# Fitting a nanobody to a DUF5334 family protein

A site built mostly from β-strands presents a binder with a mixed chemical problem. On this DUF5334 family protein from *Campylobacter fetus*, tyrosine rings and aliphatic side chains lie among glutamates and arginines. A nanobody must cover the nonpolar surfaces while accommodating the charges beside them.

Target sequence: MNRIIFFIIFISINIYAWGGYDYNSGSYIEIEKGNLVRSGRDIEIYDYENKSHRQVEVQSVRSLGGGKTEVEIYDHDSGEYRILEMQR

Starting nanobody: QVQLQESGGGLVQAGGSLRLSCAASGSINRVSIMGWYRQAPGKQRELLASISSEGNPQYADSVKDRFTISRDNAKNTVYLQINSLKPEDTAVYYCNSEIRDSSDNLGKYWGQGTQVTVSS

All structures and binding outcomes here are computed predictions, and none comes from an experiment. Residues are numbered sequentially along each chain, without an antibody numbering scheme. Each step mutates the binder and is compared with the parent, the best design up to that point.

## The surface around target Tyr81

Q: Step 1 puts leucine in place of Ile33 in CDR1. Is this variant predicted to bind less well than the parent?

A: Yes, far less well. Ile33 lies against target Glu72, Tyr81, Arg82 and Ile83, whereas the variant cannot be placed reliably. Leucine is the same size but branches farther from the backbone, so shape may matter here.

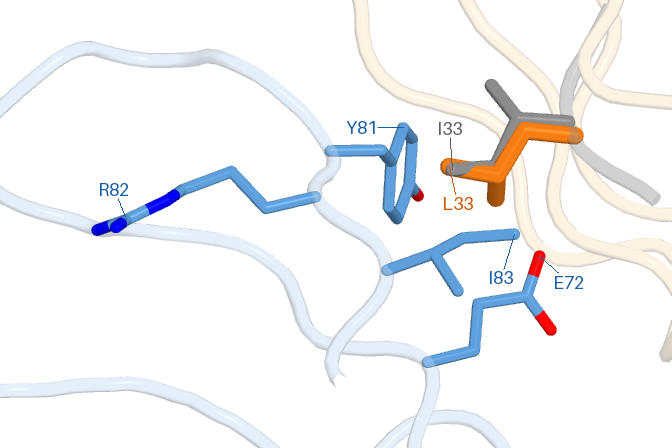
Leucine in place of Ile33 near target Glu72, Tyr81, Arg82 and Ile83, with the old side chain gray, the new one orange and target residues blue. Dashes in these pictures mark polar contacts in a single prediction; some don't hold up in repeat predictions, and the text doesn't count them.

Q: If step 2 puts arginine in place of Gln58 in CDR2, do we lose predicted affinity?

A: Yes, it falls. Gln58 hydrogen-bonds to target Tyr74 and rests against both Tyr74 and Tyr81. The variant has no dependable binding geometry, perhaps because arginine's broad guanidinium group fits awkwardly beside these rings.

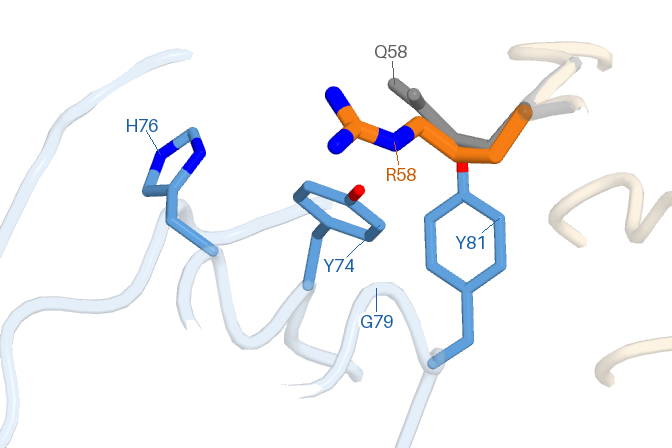
Arginine in place of Gln58, overlaid on the parent's pose, with target Tyr74, His76, Gly79 and Tyr81.

Q: Step 3 puts serine in place of Asn29 in CDR1 and arginine in place of Ser52 in CDR2. Explain briefly how modelled binding changes.

A: It erodes sharply. Asn29 only grazes target Arg62, while Ser52 nestles against target Gln59 and Tyr81. The variant's placement is uncertain, and this step cannot separate the two mutations.

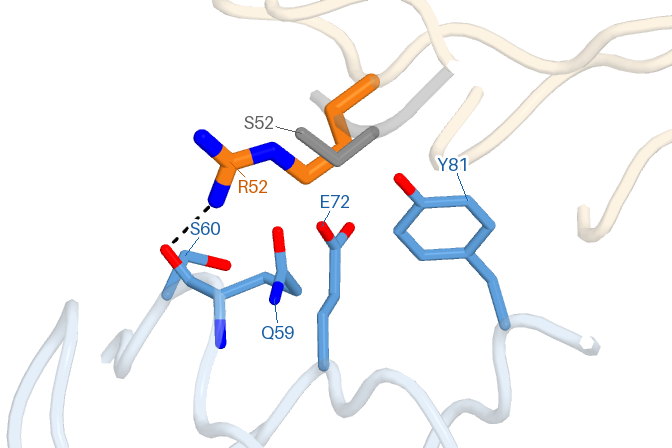
Arginine in place of Ser52, with target Gln59, Ser60, Glu72 and Tyr81.

Q: Step 4 tests arginine in place of Ser52 alone. Is it expected to bind less well than the parent?

A: Yes, less well, again without a reliable pose. This mutation is therefore unfavorable by itself. A long side chain probably struggles to fit where serine sits beside target Gln59 and Tyr81.

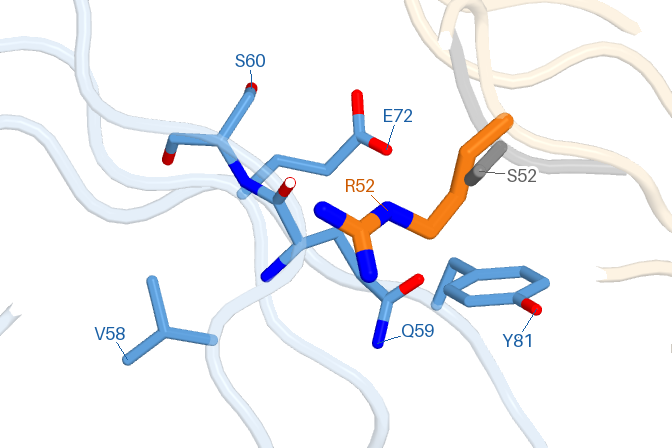
Arginine in place of Ser52, overlaid on the parent's pose, with target Gln59, Ser60, Glu72 and Tyr81.

## CDR2 and position 98 of CDR3

Q: If step 5 puts leucine in place of Glu54 and glutamine in place of Glu98, do we lose computed affinity?

A: No, we gain it, and this variant becomes the parent. Glu54 touches target Ser60, whereas Leu54 touches Gln59. Gln98 keeps glutamate's contact with target Ile83 and adds a hydrogen bond to Asn24. Removing negative charge might suit this glutamate-rich site, but neither mutation can be credited from this step alone.

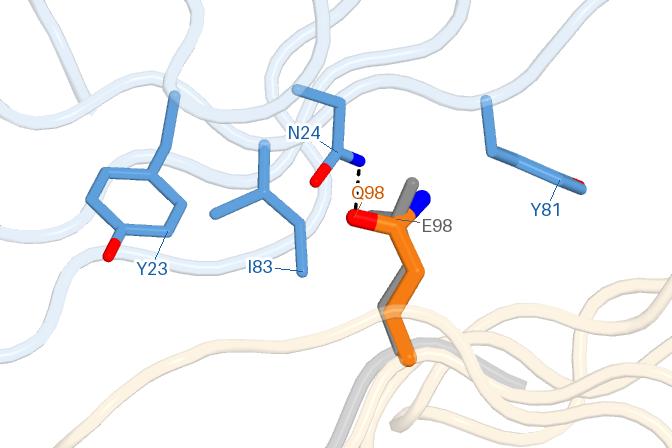
Glutamine in place of Glu98, with target Tyr23, Asn24, Tyr81 and Ile83.

Q: Step 6 puts histidine in place of Ser52. What happens to predicted binding?

A: It weakens greatly. In this parent, Ser52 hydrogen-bonds to target Gln59 and also contacts Tyr81. With histidine, no convincing complex emerges, suggesting that a rigid ring is too bulky here.

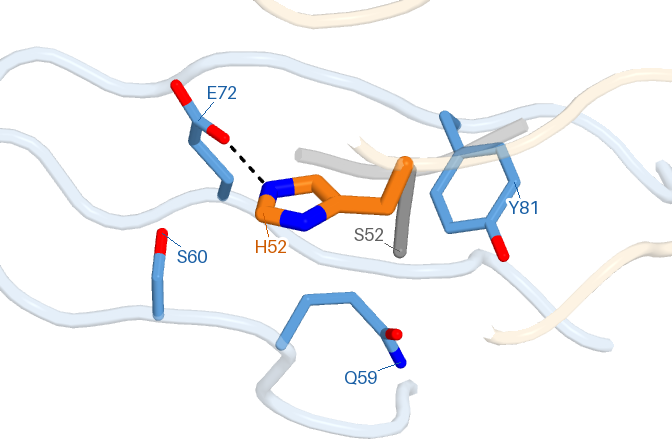
Histidine in place of Ser52, with target Gln59, Ser60, Glu72 and Tyr81.

Q: Step 7 puts glutamate back in place of Leu54. Is the variant predicted to bind less well than the parent?

A: No, it binds better in the model and becomes the parent. Position 54 returns from target Gln59 to Ser60. Binder Ser50 loses contact with target Tyr81, and binder Ser52 loses its hold on Gln59, so the contacts do not explain the gain. Only Gln98 now differs from the start, which identifies it as the helpful mutation of step 5.

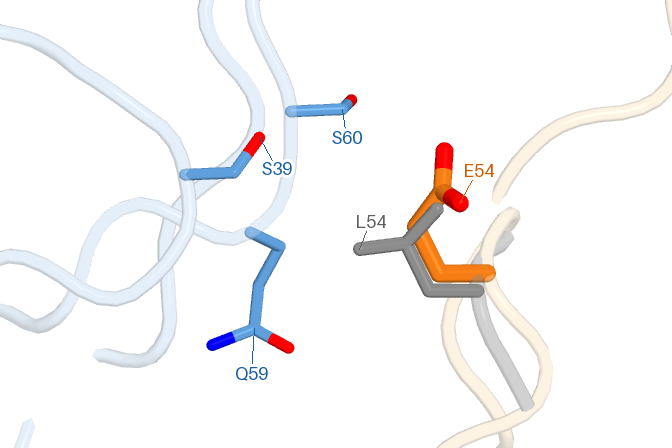
Glutamate in place of Leu54, with target Ser39, Gln59 and Ser60.

Q: If step 8 puts leucine in place of Ile51 and valine in place of Ser53, both in CDR2, do we lose expected affinity?

A: Yes, a great deal. Ile51 merely brushes target Tyr81, but Ser53 hydrogen-bonds to target Glu72 through both backbone and side chain. The variant has no trustworthy pose. Valine's lack of a hydroxyl is a plausible cause, though Leu51 may contribute.

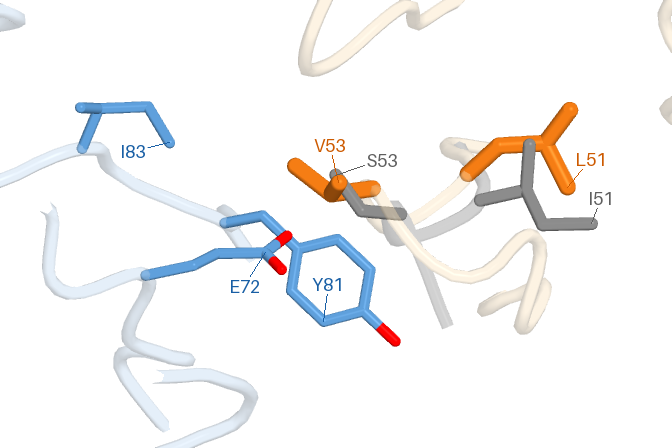
Leucine in place of Ile51 and valine in place of Ser53, with target Glu72, Tyr81 and Ile83.

Q: Step 9 puts valine in place of Gln98. How does modelled binding respond?

A: It drops steeply. Gln98 lies against target Ile83, and the valine variant cannot be positioned with confidence. Although that neighbor is hydrophobic, position 98 seems to prefer a longer side chain with a neutral, polar tip.

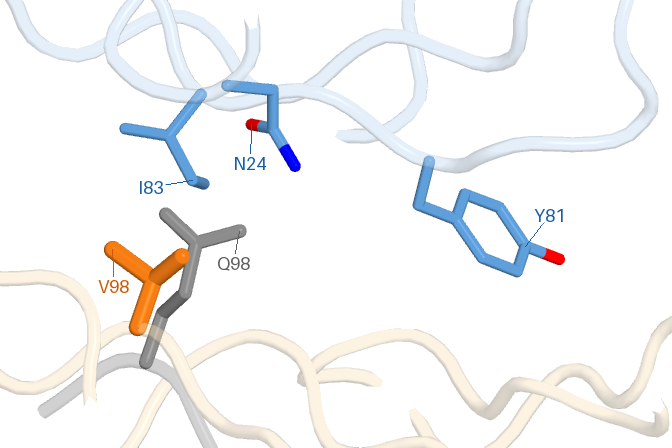
Valine in place of Gln98, with target Asn24, Tyr81 and Ile83.

Q: Step 10 puts tyrosine in place of Ser53. Is this variant computed to bind less well than the parent?

A: Yes, much less well. The backbone hydrogen bond to target Glu72 survives, but the side-chain bond disappears, presumably because tyrosine carries its hydroxyl too far out. New contacts elsewhere do not compensate: binder Asn29 hydrogen-bonds to target Arg62 and binder Leu106 meets target Tyr23. Binder Arg100 also approaches the like charge of target Lys68.

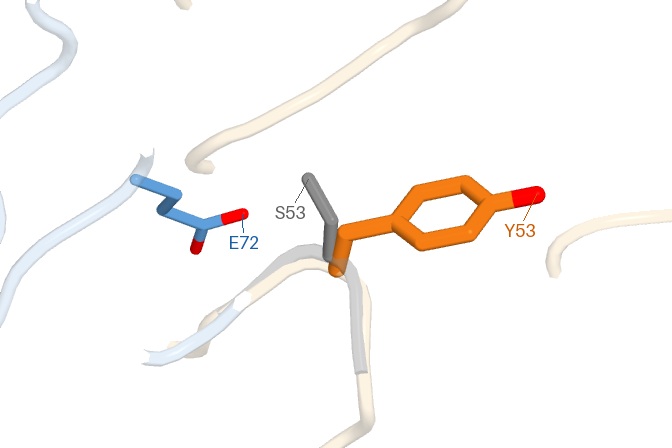
Tyrosine in place of Ser53, with target Glu72.

## The tyrosine pair and its neighbors

Q: If step 11 puts lysine in place of Gln58, do we lose predicted affinity?

A: No, we gain it, and Lys58 is carried forward. Like glutamine in this parent, lysine rests on target Tyr74 and Tyr81, so no new contact explains the result. Its slender chain and positive tip may suit the aromatic rings, although arginine's result in step 2 suggests that charge alone is insufficient.

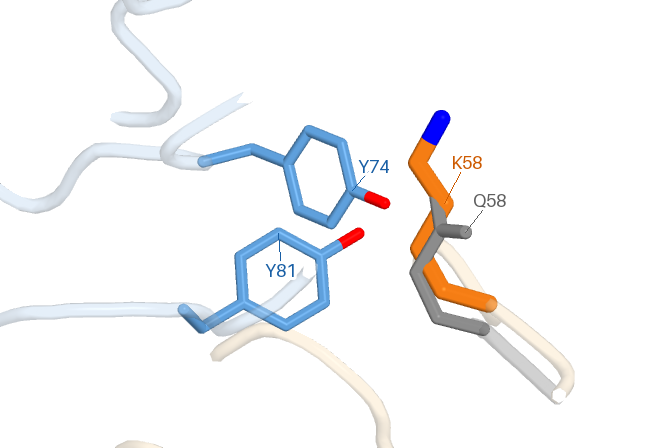
Lysine in place of Gln58, with target Tyr74 and Tyr81.

Q: Step 12 combines leucine in place of Ile33 with asparagine in place of Ser52. Explain the expected effect on binding.

A: It declines. Leu33 here keeps all of isoleucine's partners. Where Ser52 touches only target Tyr81, Asn52 adds hydrogen bonds to Gln59 and Glu72. Binder Gln98 gains contact with target Asn24, but binder Asn56 loses its hydrogen bond to Gln59. Extra hydrogen bonds do not guarantee improvement, and the blame cannot be divided between the mutations.

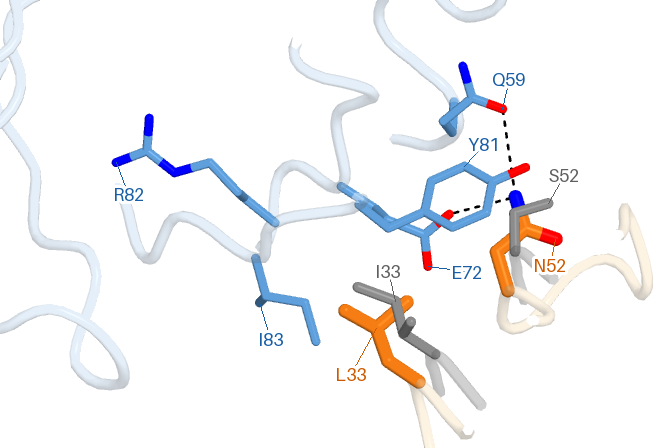
Leucine in place of Ile33 and asparagine in place of Ser52, with target Gln59, Glu72, Tyr81, Arg82 and Ile83.

## CDR3 beside target Ile83 and the glutamates

Q: Step 13 puts arginine in place of Leu106. Is the variant predicted to bind less well than the parent?

A: Yes, far less well. Leu106 makes a hydrophobic contact with target Ile83, while the arginine variant finds no dependable pose. Bringing a charge onto this nonpolar spot is probably costly.

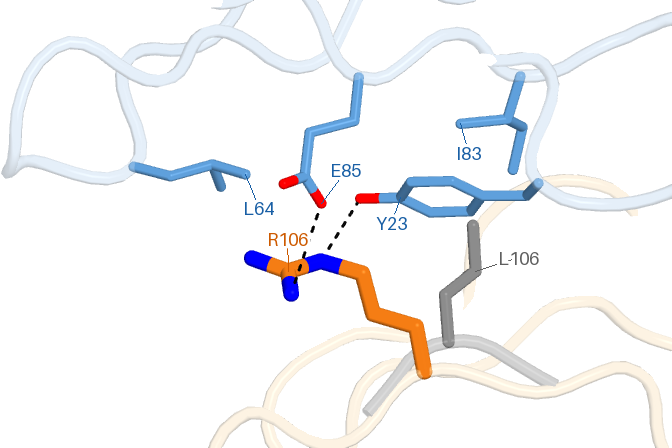
Arginine in place of Leu106, with target Tyr23, Leu64, Ile83 and Glu85.

Q: If step 14 puts lysine in place of Arg100, do we lose modelled affinity?

A: Yes, it falls sharply. Arg100 lies on target Leu64 and forms salt bridges with Glu70 and Glu85, despite the nearby positive Arg62. Lysine keeps only the Glu70 bridge, suggesting that arginine's wider group is needed to span both acids. Binder Lys108 also leaves target Asn24. New salt bridges from binder Arg30 to target Glu70 and binder Lys58 to target Glu57 do not offset the losses.

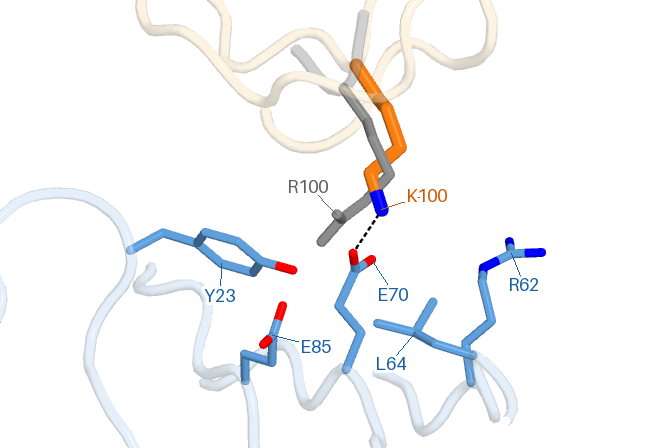
Lysine in place of Arg100, with target Arg62, Leu64, Glu70 and Glu85.

## Paired positions across the interface

Q: Step 15 puts arginine in place of Ile33 and phenylalanine in place of Ile51. How does computed binding change?

A: It deteriorates greatly. Arg33 forms a salt bridge with target Glu80 and hydrogen-bonds to the Tyr81 backbone, but gives up isoleucine's contacts with Glu72, Arg82 and Ile83. Binder Tyr37 picks up target Glu80, and binder Ser32 meets Ile83. Phe51, like isoleucine, hardly reaches target Tyr81. Lost central packing is a likely cause, though Phe51 is never tested alone.

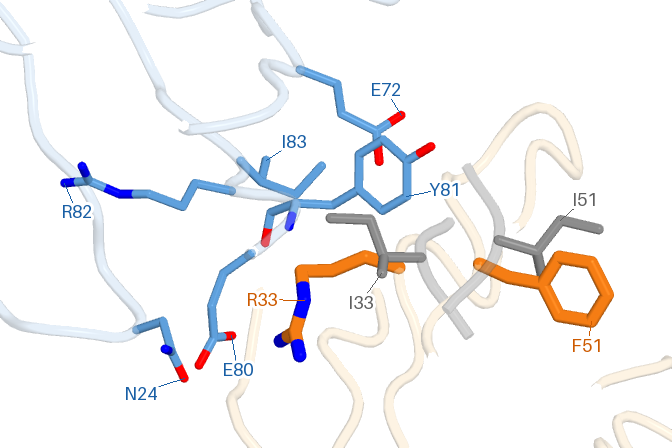
Arginine in place of Ile33 and phenylalanine in place of Ile51, with target Glu72, Glu80, Tyr81, Arg82 and Ile83.

Q: Step 16 puts aspartate in place of Ser53 and glutamine in place of Arg100. Is this variant expected to bind less well than the parent?

A: Yes, much less well, and its pose is unresolved. Aspartate would bring a negative charge to where serine bonds with target Glu72. Neutral glutamine cannot reproduce the salt bridges to target Glu70 and Glu85. Either change could account for the loss.

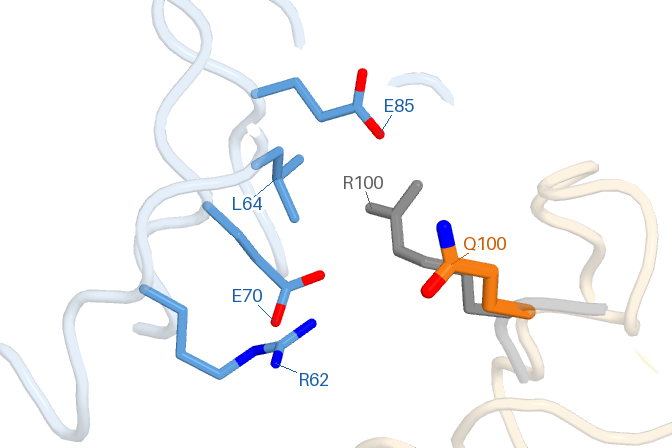
Glutamine in place of Arg100, overlaid on the parent's pose, with target Arg62, Leu64, Glu70 and Glu85.

Q: If step 17 puts isoleucine in place of Ser52 and arginine in place of Lys58, do we lose predicted affinity?

A: Yes, by a wide margin. Ile52 adds contacts with target Gln59 and Glu72. Arg58 stays on both target tyrosines, adding a hydrogen bond to Tyr81 and a salt bridge to Glu57. However, target Glu72 loses both bonds to binder Ser53 and its contact with binder Ile33, and now lies near the like charge of binder Glu54. This disruption probably outweighs the gains, though neither mutation is isolated.

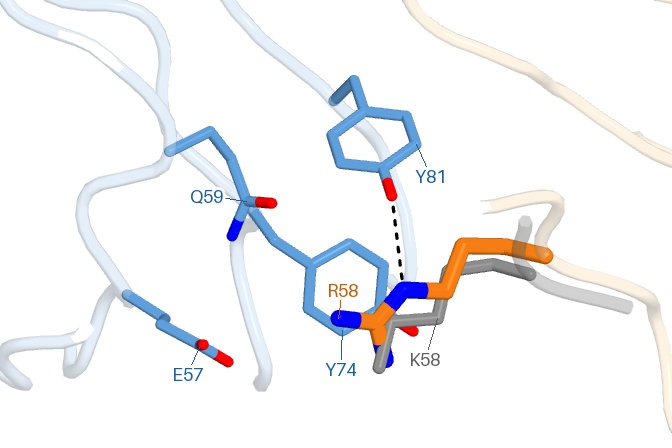
Arginine in place of Lys58, with target Glu57, Gln59, Tyr74 and Tyr81.

## What the target wants from a binder

The best design is that of step 11, with lysine in place of Gln58 and glutamine in place of Glu98. It is predicted to bind far better than the starting nanobody, and its interface is modelled with moderate confidence.

Final nanobody: QVQLQESGGGLVQAGGSLRLSCAASGSINRVSIMGWYRQAPGKQRELLASISSEGNPKYADSVKDRFTISRDNAKNTVYLQINSLKPEDTAVYYCNSQIRDSSDNLGKYWGQGTQVTVSS

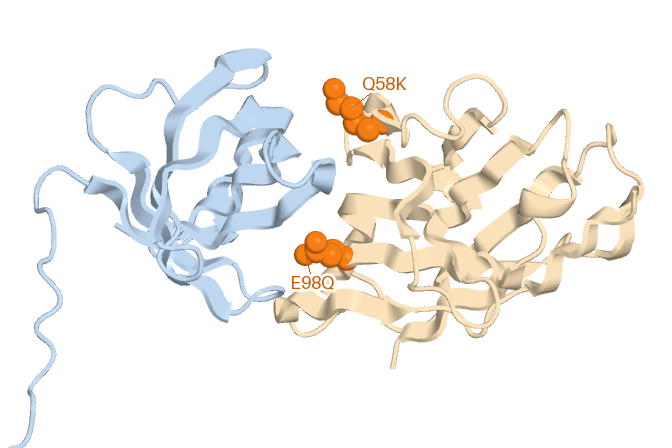
The whole final complex, with the target pale blue, the binder pale orange and side chains that differ from the start as orange spheres.

The predictions favor nonpolar cover at the center: binder Ile33 across target Glu72, Tyr81, Arg82 and Ile83, with binder Leu106 also on Ile83. Beside them, neutral Gln98 is preferred to glutamate or valine. Binder Arg100 supplies the broad positive group that bridges target Glu70 and Glu85.

In CDR2, they favor small serines at 52 and 53, the latter bonded to target Glu72, glutamate over leucine at 54, and lysine on the target's tyrosine pair at 58. Binder Asn56, never mutated here, hydrogen-bonds to target Gln59 and Tyr81.

The models argue against bulk at binder positions 52 and 53, arginine at 58 or 106, and even conservative swaps at 33 and 100. They also disfavor gaining new contacts at the expense of those around target Glu72.